# Designing a minibinder for malonate decarboxylase acyl carrier protein

The target is malonate decarboxylase acyl carrier protein from Lentisphaerota.

Target sequence: MEHLEYEFREAGGETKARQSYVLTGVVASGNLEVLMQPKNLEGGCRFVIDTAAKGFAASWQAVLMDFMARFRPANLLVEINDHAASPAVVSLRLDQAYELLTGK

Starting binder: SEEFAKELEEAIEELLSNVGNEKIKRRLGDAVKISAVGYLAGEFTDEELIRMFREAMEEIGVPEEDRKKLEELYKKVIEVLKKQ

Predicted starting complex, target first:
Amino acid sequence: MEHLEYEFREAGGETKARQSYVLTGVVASGNLEVLMQPKNLEGGCRFVIDTAAKGFAASWQAVLMDFMARFRPANLLVEINDHAASPAVVSLRLDQAYELLTGK
Amino acid sequence: SEEFAKELEEAIEELLSNVGNEKIKRRLGDAVKISAVGYLAGEFTDEELIRMFREAMEEIGVPEEDRKKLEELYKKVIEVLKKQ
Repeated sequence: MEHLEYEFREAGGETKARQSYVLTGVVASGNLEVLMQPKNLEGGCRFVIDTAAKGFAASWQAVLMDFMARFRPANLLVEINDHAASPAVVSLRLDQAYELLTGK
Repeated sequence: SEEFAKELEEAIEELLSNVGNEKIKRRLGDAVKISAVGYLAGEFTDEELIRMFREAMEEIGVPEEDRKKLEELYKKVIEVLKKQ
């Protein structure tokens, strides 16, 4: 088990949430749980990750940087419980959660 | 190197040019590029890359009839990655 935290601050981002939070992937057979919600972070975004896998810091950073570049969110708190999902699955689940949160 | 970056980009583009659905193309493209970063950082083996790509195609919803062809093209991407 590993605990990771990432913070991003990018000018000009916004998050137009249509609901107070999104929770996806809640099942023992699921390999990834994402809780995503608006949070006053002075324009920033914070990712809090608990993962069953160790030693994948570069992959986590790549996934999160790609998400940030694609959506340019602001004031977003994302809590992830990972049971060894691949980078592609993490990226997909983050996209799905954000699209639900914002109604896109 | 510049040659490596161009060769990798060309292999990825060849793969993605065989995907007609724009949403699937974007998601596969993201998956391939993210996995390449992890591989180059030493976080994955080439066998793990193949397994993860199969999973990605399934999760993203790539039509079954396209998966064998896309996997063959992805093996070309892996061959380029192994040259680094």

Every structure and outcome here is computed, and none is measured.

1. What do R27E and E43Q do together? Binder Arg27, in helix 2, touches target Leu92 and forms a salt bridge with Glu99, while the binder's loop residue Glu43 hydrogen-bonds to the target backbone from Ala57 to Ser59. The variant greatly underperforms the starting design in silico. No reliable pose emerges. Repulsion from Glu99 and weaker backbone hydrogen bonds are both plausible causes.

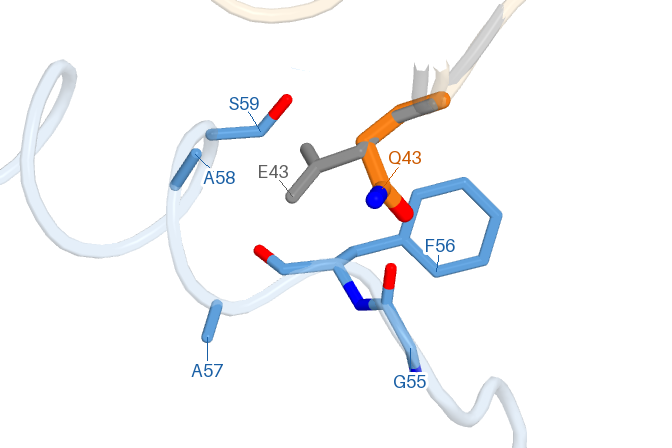
E43Q overlaid on the earlier pose near target Gly55 to Ser59, with the old side chain gray, the new one orange and target residues blue. Dashes in these pictures mark polar contacts in a single prediction; the discussion ignores those that don't recur across predictions.

2. How does S35F fare? Binder Ser35, in helix 2, has no lasting target contact. The mutation is predicted to be helpful, and this design becomes the incumbent. Phe35 rests against target Pro87 and Ala88, probably covering nonpolar surface that serine leaves bare.

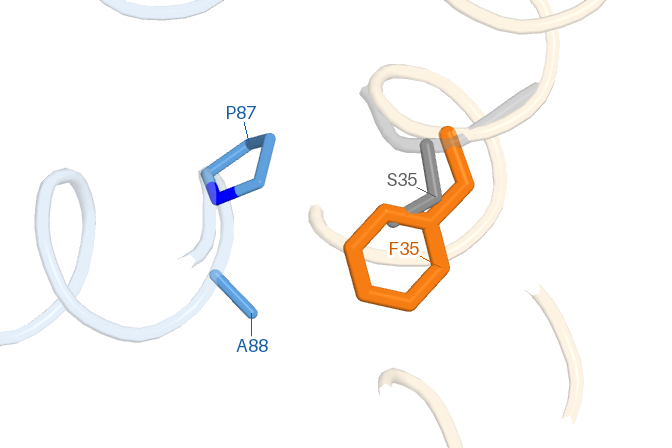
S35F beside target Pro87 and Ala88.

3. What follows from F35H, which changes the ring lying on target Pro87 and Ala88? Predicted binding is sharply reduced, so Phe35 stays. Histidine keeps both contacts and adds a hydrogen bond to the Ala88 backbone, but binder Ile34 loses touch with target Ala62. The new bond may not repay the cost of burying a polar ring.

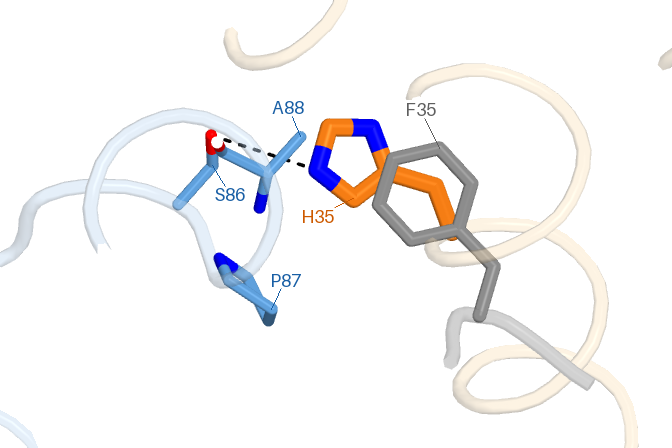
F35H beside target Ser86, Pro87 and Ala88.

4. What happens with A31R and E43D? Binder Ala31, in helix 2, sits against target Ala88, and binder Glu43 engages the target from Phe56 to Ser59. The pair is far inferior by the score and is dropped. The binder cannot be placed with confidence. Arginine may crowd the interface, or the shorter aspartate may miss backbone partners.

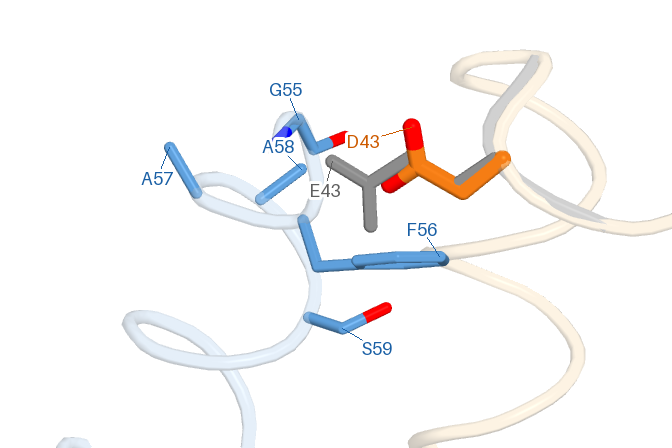
E43D overlaid on the earlier pose near target Gly55 to Ser59.

5. What is the effect of A41Q? Binder Ala41, in helix 2, only grazes target Ala58. The mutation is predicted to be very harmful, and alanine stays. Gln41 makes fuller contact with Ala58, so the contacts do not explain the loss.

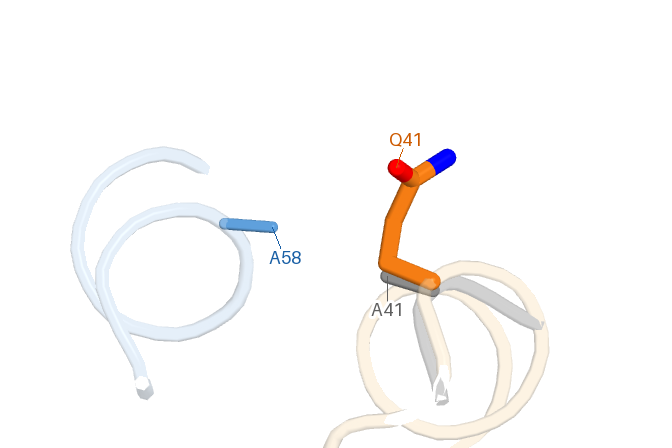
A41Q beside target Ala58.

6. How does F44L compare with the incumbent? The binder's loop residue Phe44 lies against target Phe56, Ser59 and Pro87. Leucine underperforms badly in silico and is not kept. There is no dependable pose to inspect, but its particular shape may fit this site poorly.

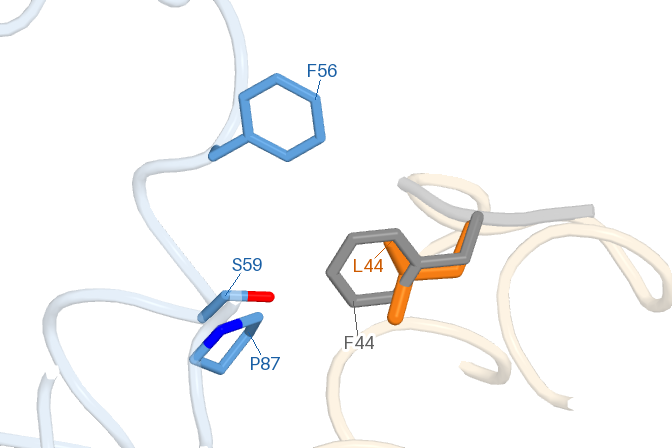
F44L overlaid on the earlier pose near target Phe56, Ser59 and Pro87.

7. What comes of R26H with M52Y? Binder Arg26, in helix 2, is near the like-charged target Arg70, and binder Met52, in helix 3, touches target Ser86. Predicted binding is greatly reduced, and the incumbent stands. The modelled pose is uncertain. A rigid ring might not fit where flexible methionine does, though either mutation could be responsible.

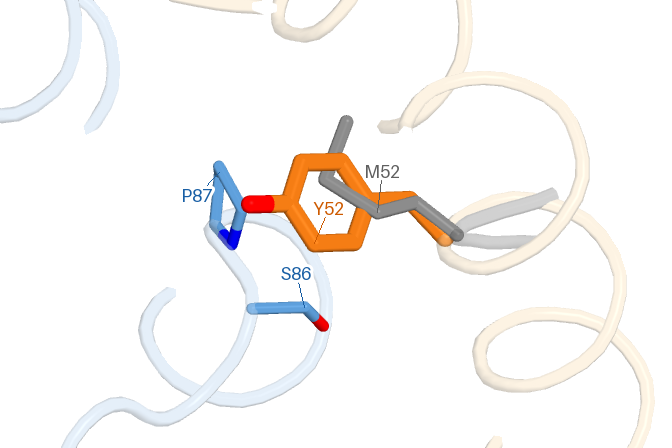
M52Y beside target Ser86 and Pro87.

8. Where do F35S and G38A, both in helix 2, lead? Binder Phe35 covers target Pro87 and Ala88, while binder Gly38 hardly reaches target Ser59. By the score the variant is far inferior, and neither mutation is kept. Ala38 now meets Ser59, but Ser35 has no stable partner and binder Phe44 loses its Ser59 contact. Giving up the ring probably accounts for part of the loss, and the added methyl may displace Phe44.

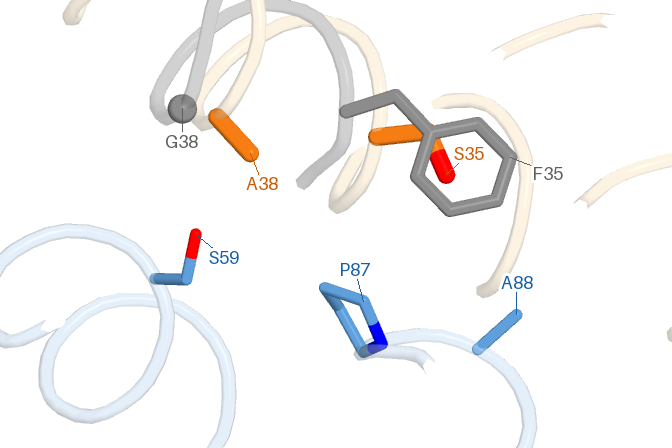
F35S and G38A with target Ser59, Pro87 and Ala88.

9. What do G29K and D30S change in helix 2? Binder Gly29 has no regular target contact, while binder Asp30 forms a salt bridge with target Arg70 but lies near the negative Asp66. Predicted binding is greatly improved, and both mutations join the incumbent. Ser30 hydrogen-bonds to Asp66 and Arg70, suggesting that a small neutral hydroxyl suits these mixed charges. Lys29 finds no steady partner but may stabilize the helix better than glycine, so the credit cannot be assigned.

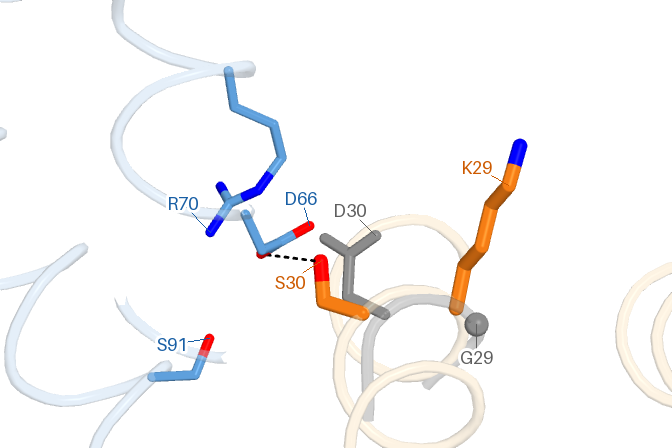
D30S and G29K with target Asp66, Arg70 and Ser91.

10. How does the design respond to E55F? Binder Glu55, in helix 3, hydrogen-bonds to target Ser86 and touches Val89. The mutation is predicted to be strongly harmful and is discarded. No trustworthy pose results. Phenylalanine's side chain cannot make that hydrogen bond, which may be the reason.

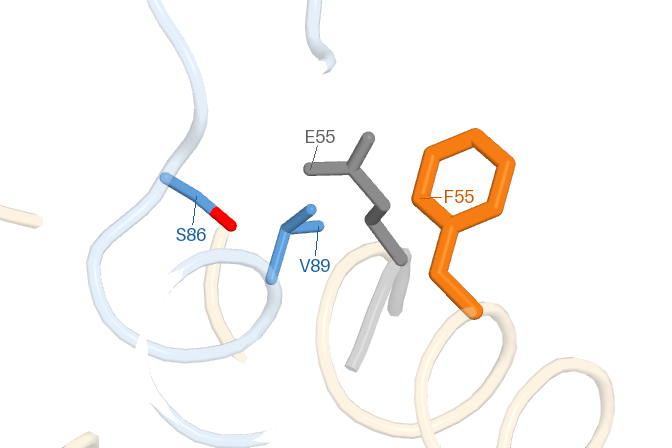
E55F beside target Ser86 and Val89.

11. What about E43D with F44W in the binder's loop? Glu43 hydrogen-bonds to the backbone of target Ala57, Ala58 and Ser59, and Phe44 contacts target Phe56, Ser59 and Pro87. The incumbent outperforms this pair by a wide margin in silico. Of those backbone bonds, Asp43 keeps only the one to Ser59, while Trp44 still touches Phe56 and Pro87 and hydrogen-bonds to Ser59. Aspartate's shorter reach is a likely cause, though tryptophan's bulk may contribute.

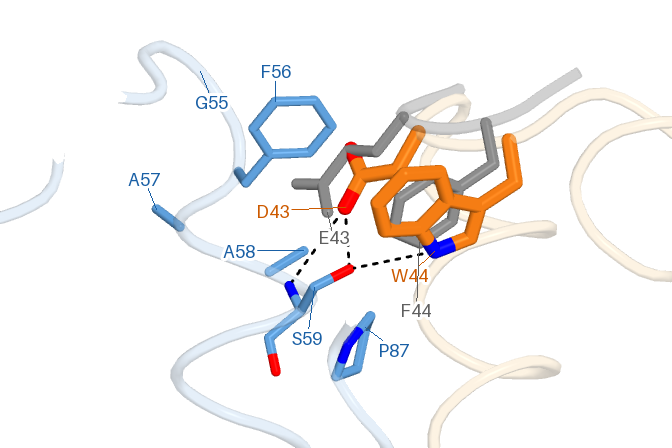
E43D and F44W with target Gly55 to Ser59 and Pro87.

12. What does I60Y do? Binder Ile60, in helix 3, just brushes target Leu92. The variant is superior by the score and becomes the incumbent. Tyr60 lies against target Ala88 and Leu92 and hydrogen-bonds to the Ala88 backbone, so its reach and hydroxyl probably both help. Elsewhere, binder Arg26 gains a salt bridge with target Asp95, and binder Glu59 meets target Val89.

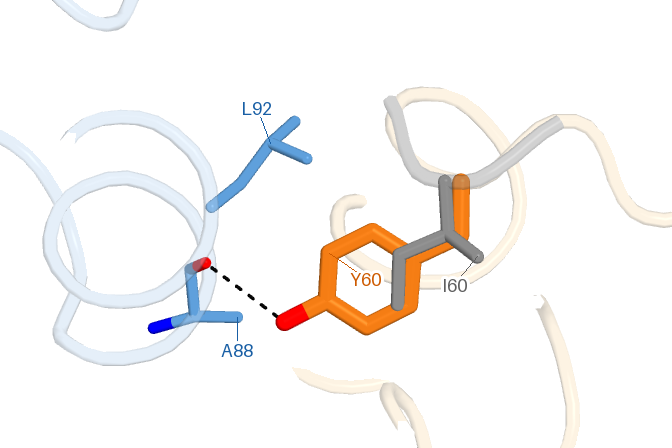
I60Y beside target Ala88 and Leu92.

13. How does R26K turn out? Binder Arg26 now pairs with target Asp95 while remaining near target Arg70. Predicted binding is essentially unchanged, and the incumbent keeps arginine. Lys26 makes no persistent target contact, so losing an attraction and a repulsion together may roughly cancel.

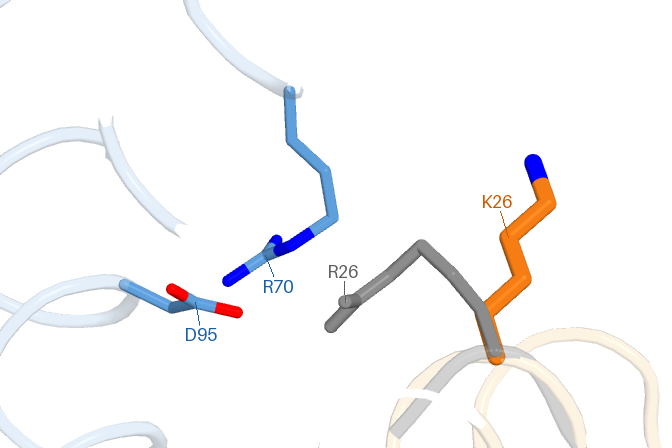
R26K with target Arg70 and Asp95.

14. What results from S30R? Binder Ser30 hydrogen-bonds to target Asp66 and Arg70. In silico the variant underperforms heavily, and serine stays. Arg30 loses those bonds and presses against the like-charged Arg70, which probably repels it. Binder Ile34 also parts from target Asp66, and binder Arg27 replaces Arg26 as the partner of target Asp95.

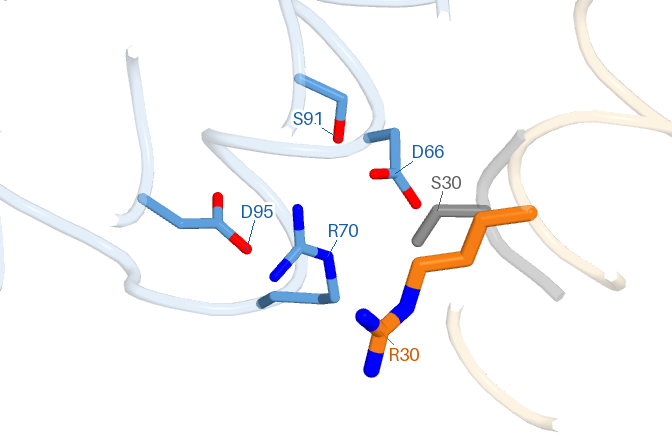
S30R with target Asp66, Arg70, Ser91 and Asp95.

15. What happens when F44I replaces the binder ring that meets target Phe56, Ser59 and Pro87? The mutation is predicted to be harmless but brings no clear gain, so Phe44 remains. Ile44 only skims those residues, while binder Met52 gains contact with Pro87 and may compensate. An aromatic ring thus seems dispensable here. Leucine was tried on an earlier incumbent, so its different result could reflect either shape or background.

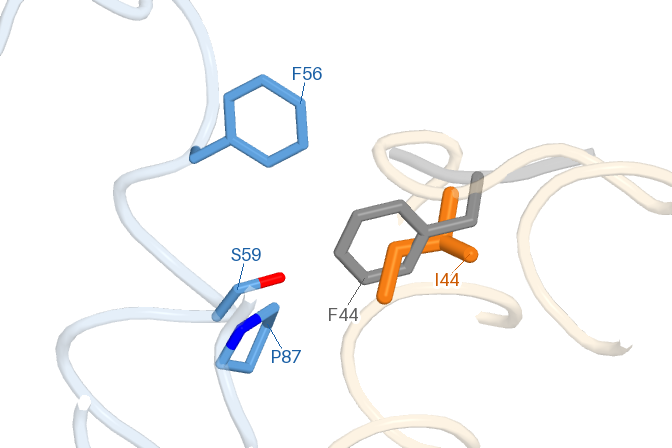
F44I with target Phe56, Ser59 and Pro87.

16. How does S30Y fare in place of the binder serine that bridges target Asp66 and Arg70? Predicted binding is much reduced, and the mutation is rejected. Tyr30 leans on Arg70 without either hydrogen bond, and target Asp95 again switches from binder Arg26 to Arg27. Tyrosine's hydroxyl probably sits too far from the helix to stand in for serine's.

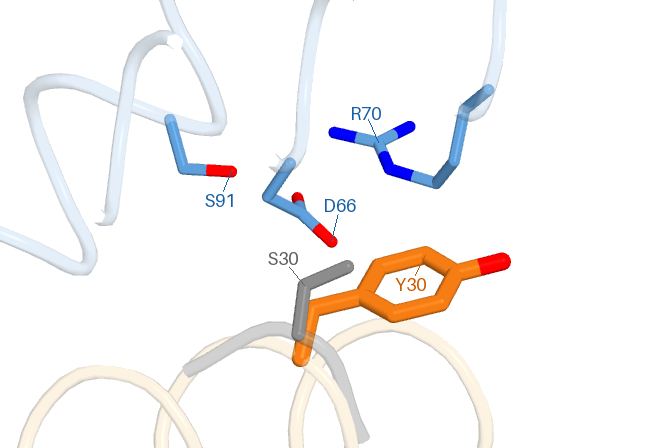
S30Y with target Asp66, Arg70 and Ser91.

The best design overall comes from step 12 and carries G29K, D30S, S35F and I60Y. It far outperforms the starting design in silico, and its interface is modelled with confidence.

Final binder: SEEFAKELEEAIEELLSNVGNEKIKRRLKSAVKIFAVGYLAGEFTDEELIRMFREAMEEYGVPEEDRKKLEELYKKVIEVLKKQ

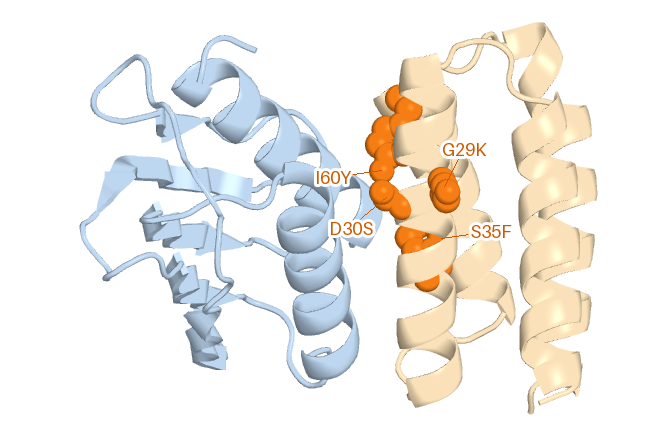
The final complex, with the target pale blue, the binder pale orange and the side chains that differ from the start as orange spheres.

The predictions favor a binder that covers the target's nonpolar Pro87, Ala88 and Leu92, using phenylalanine at binder position 35 and tyrosine at 60. Binder Ala31, Ile34 and Val37 extend that nonpolar face from target Ala88 to Ala62 and Val63. Facing target Asp66 and Arg70, position 30 appears to need a small, neutral hydrogen-bonding side chain such as serine, although its gain comes jointly with Lys29.

The favored designs also keep binder Glu43 against the target backbone from Ala57 to Ser59, Glu55 on target Ser86, and Arg27 and Glu59 paired with target Glu99 and Arg93, respectively. Of these, only Glu55 is tested alone. Binder position 44 accepts phenylalanine or isoleucine, and 26 accepts arginine or lysine. The predictions argue against bulky residues at 30, histidine or serine at 35, glutamine at 41, leucine at 44 and phenylalanine at 55, and, less directly, against shortening or neutralizing Glu43.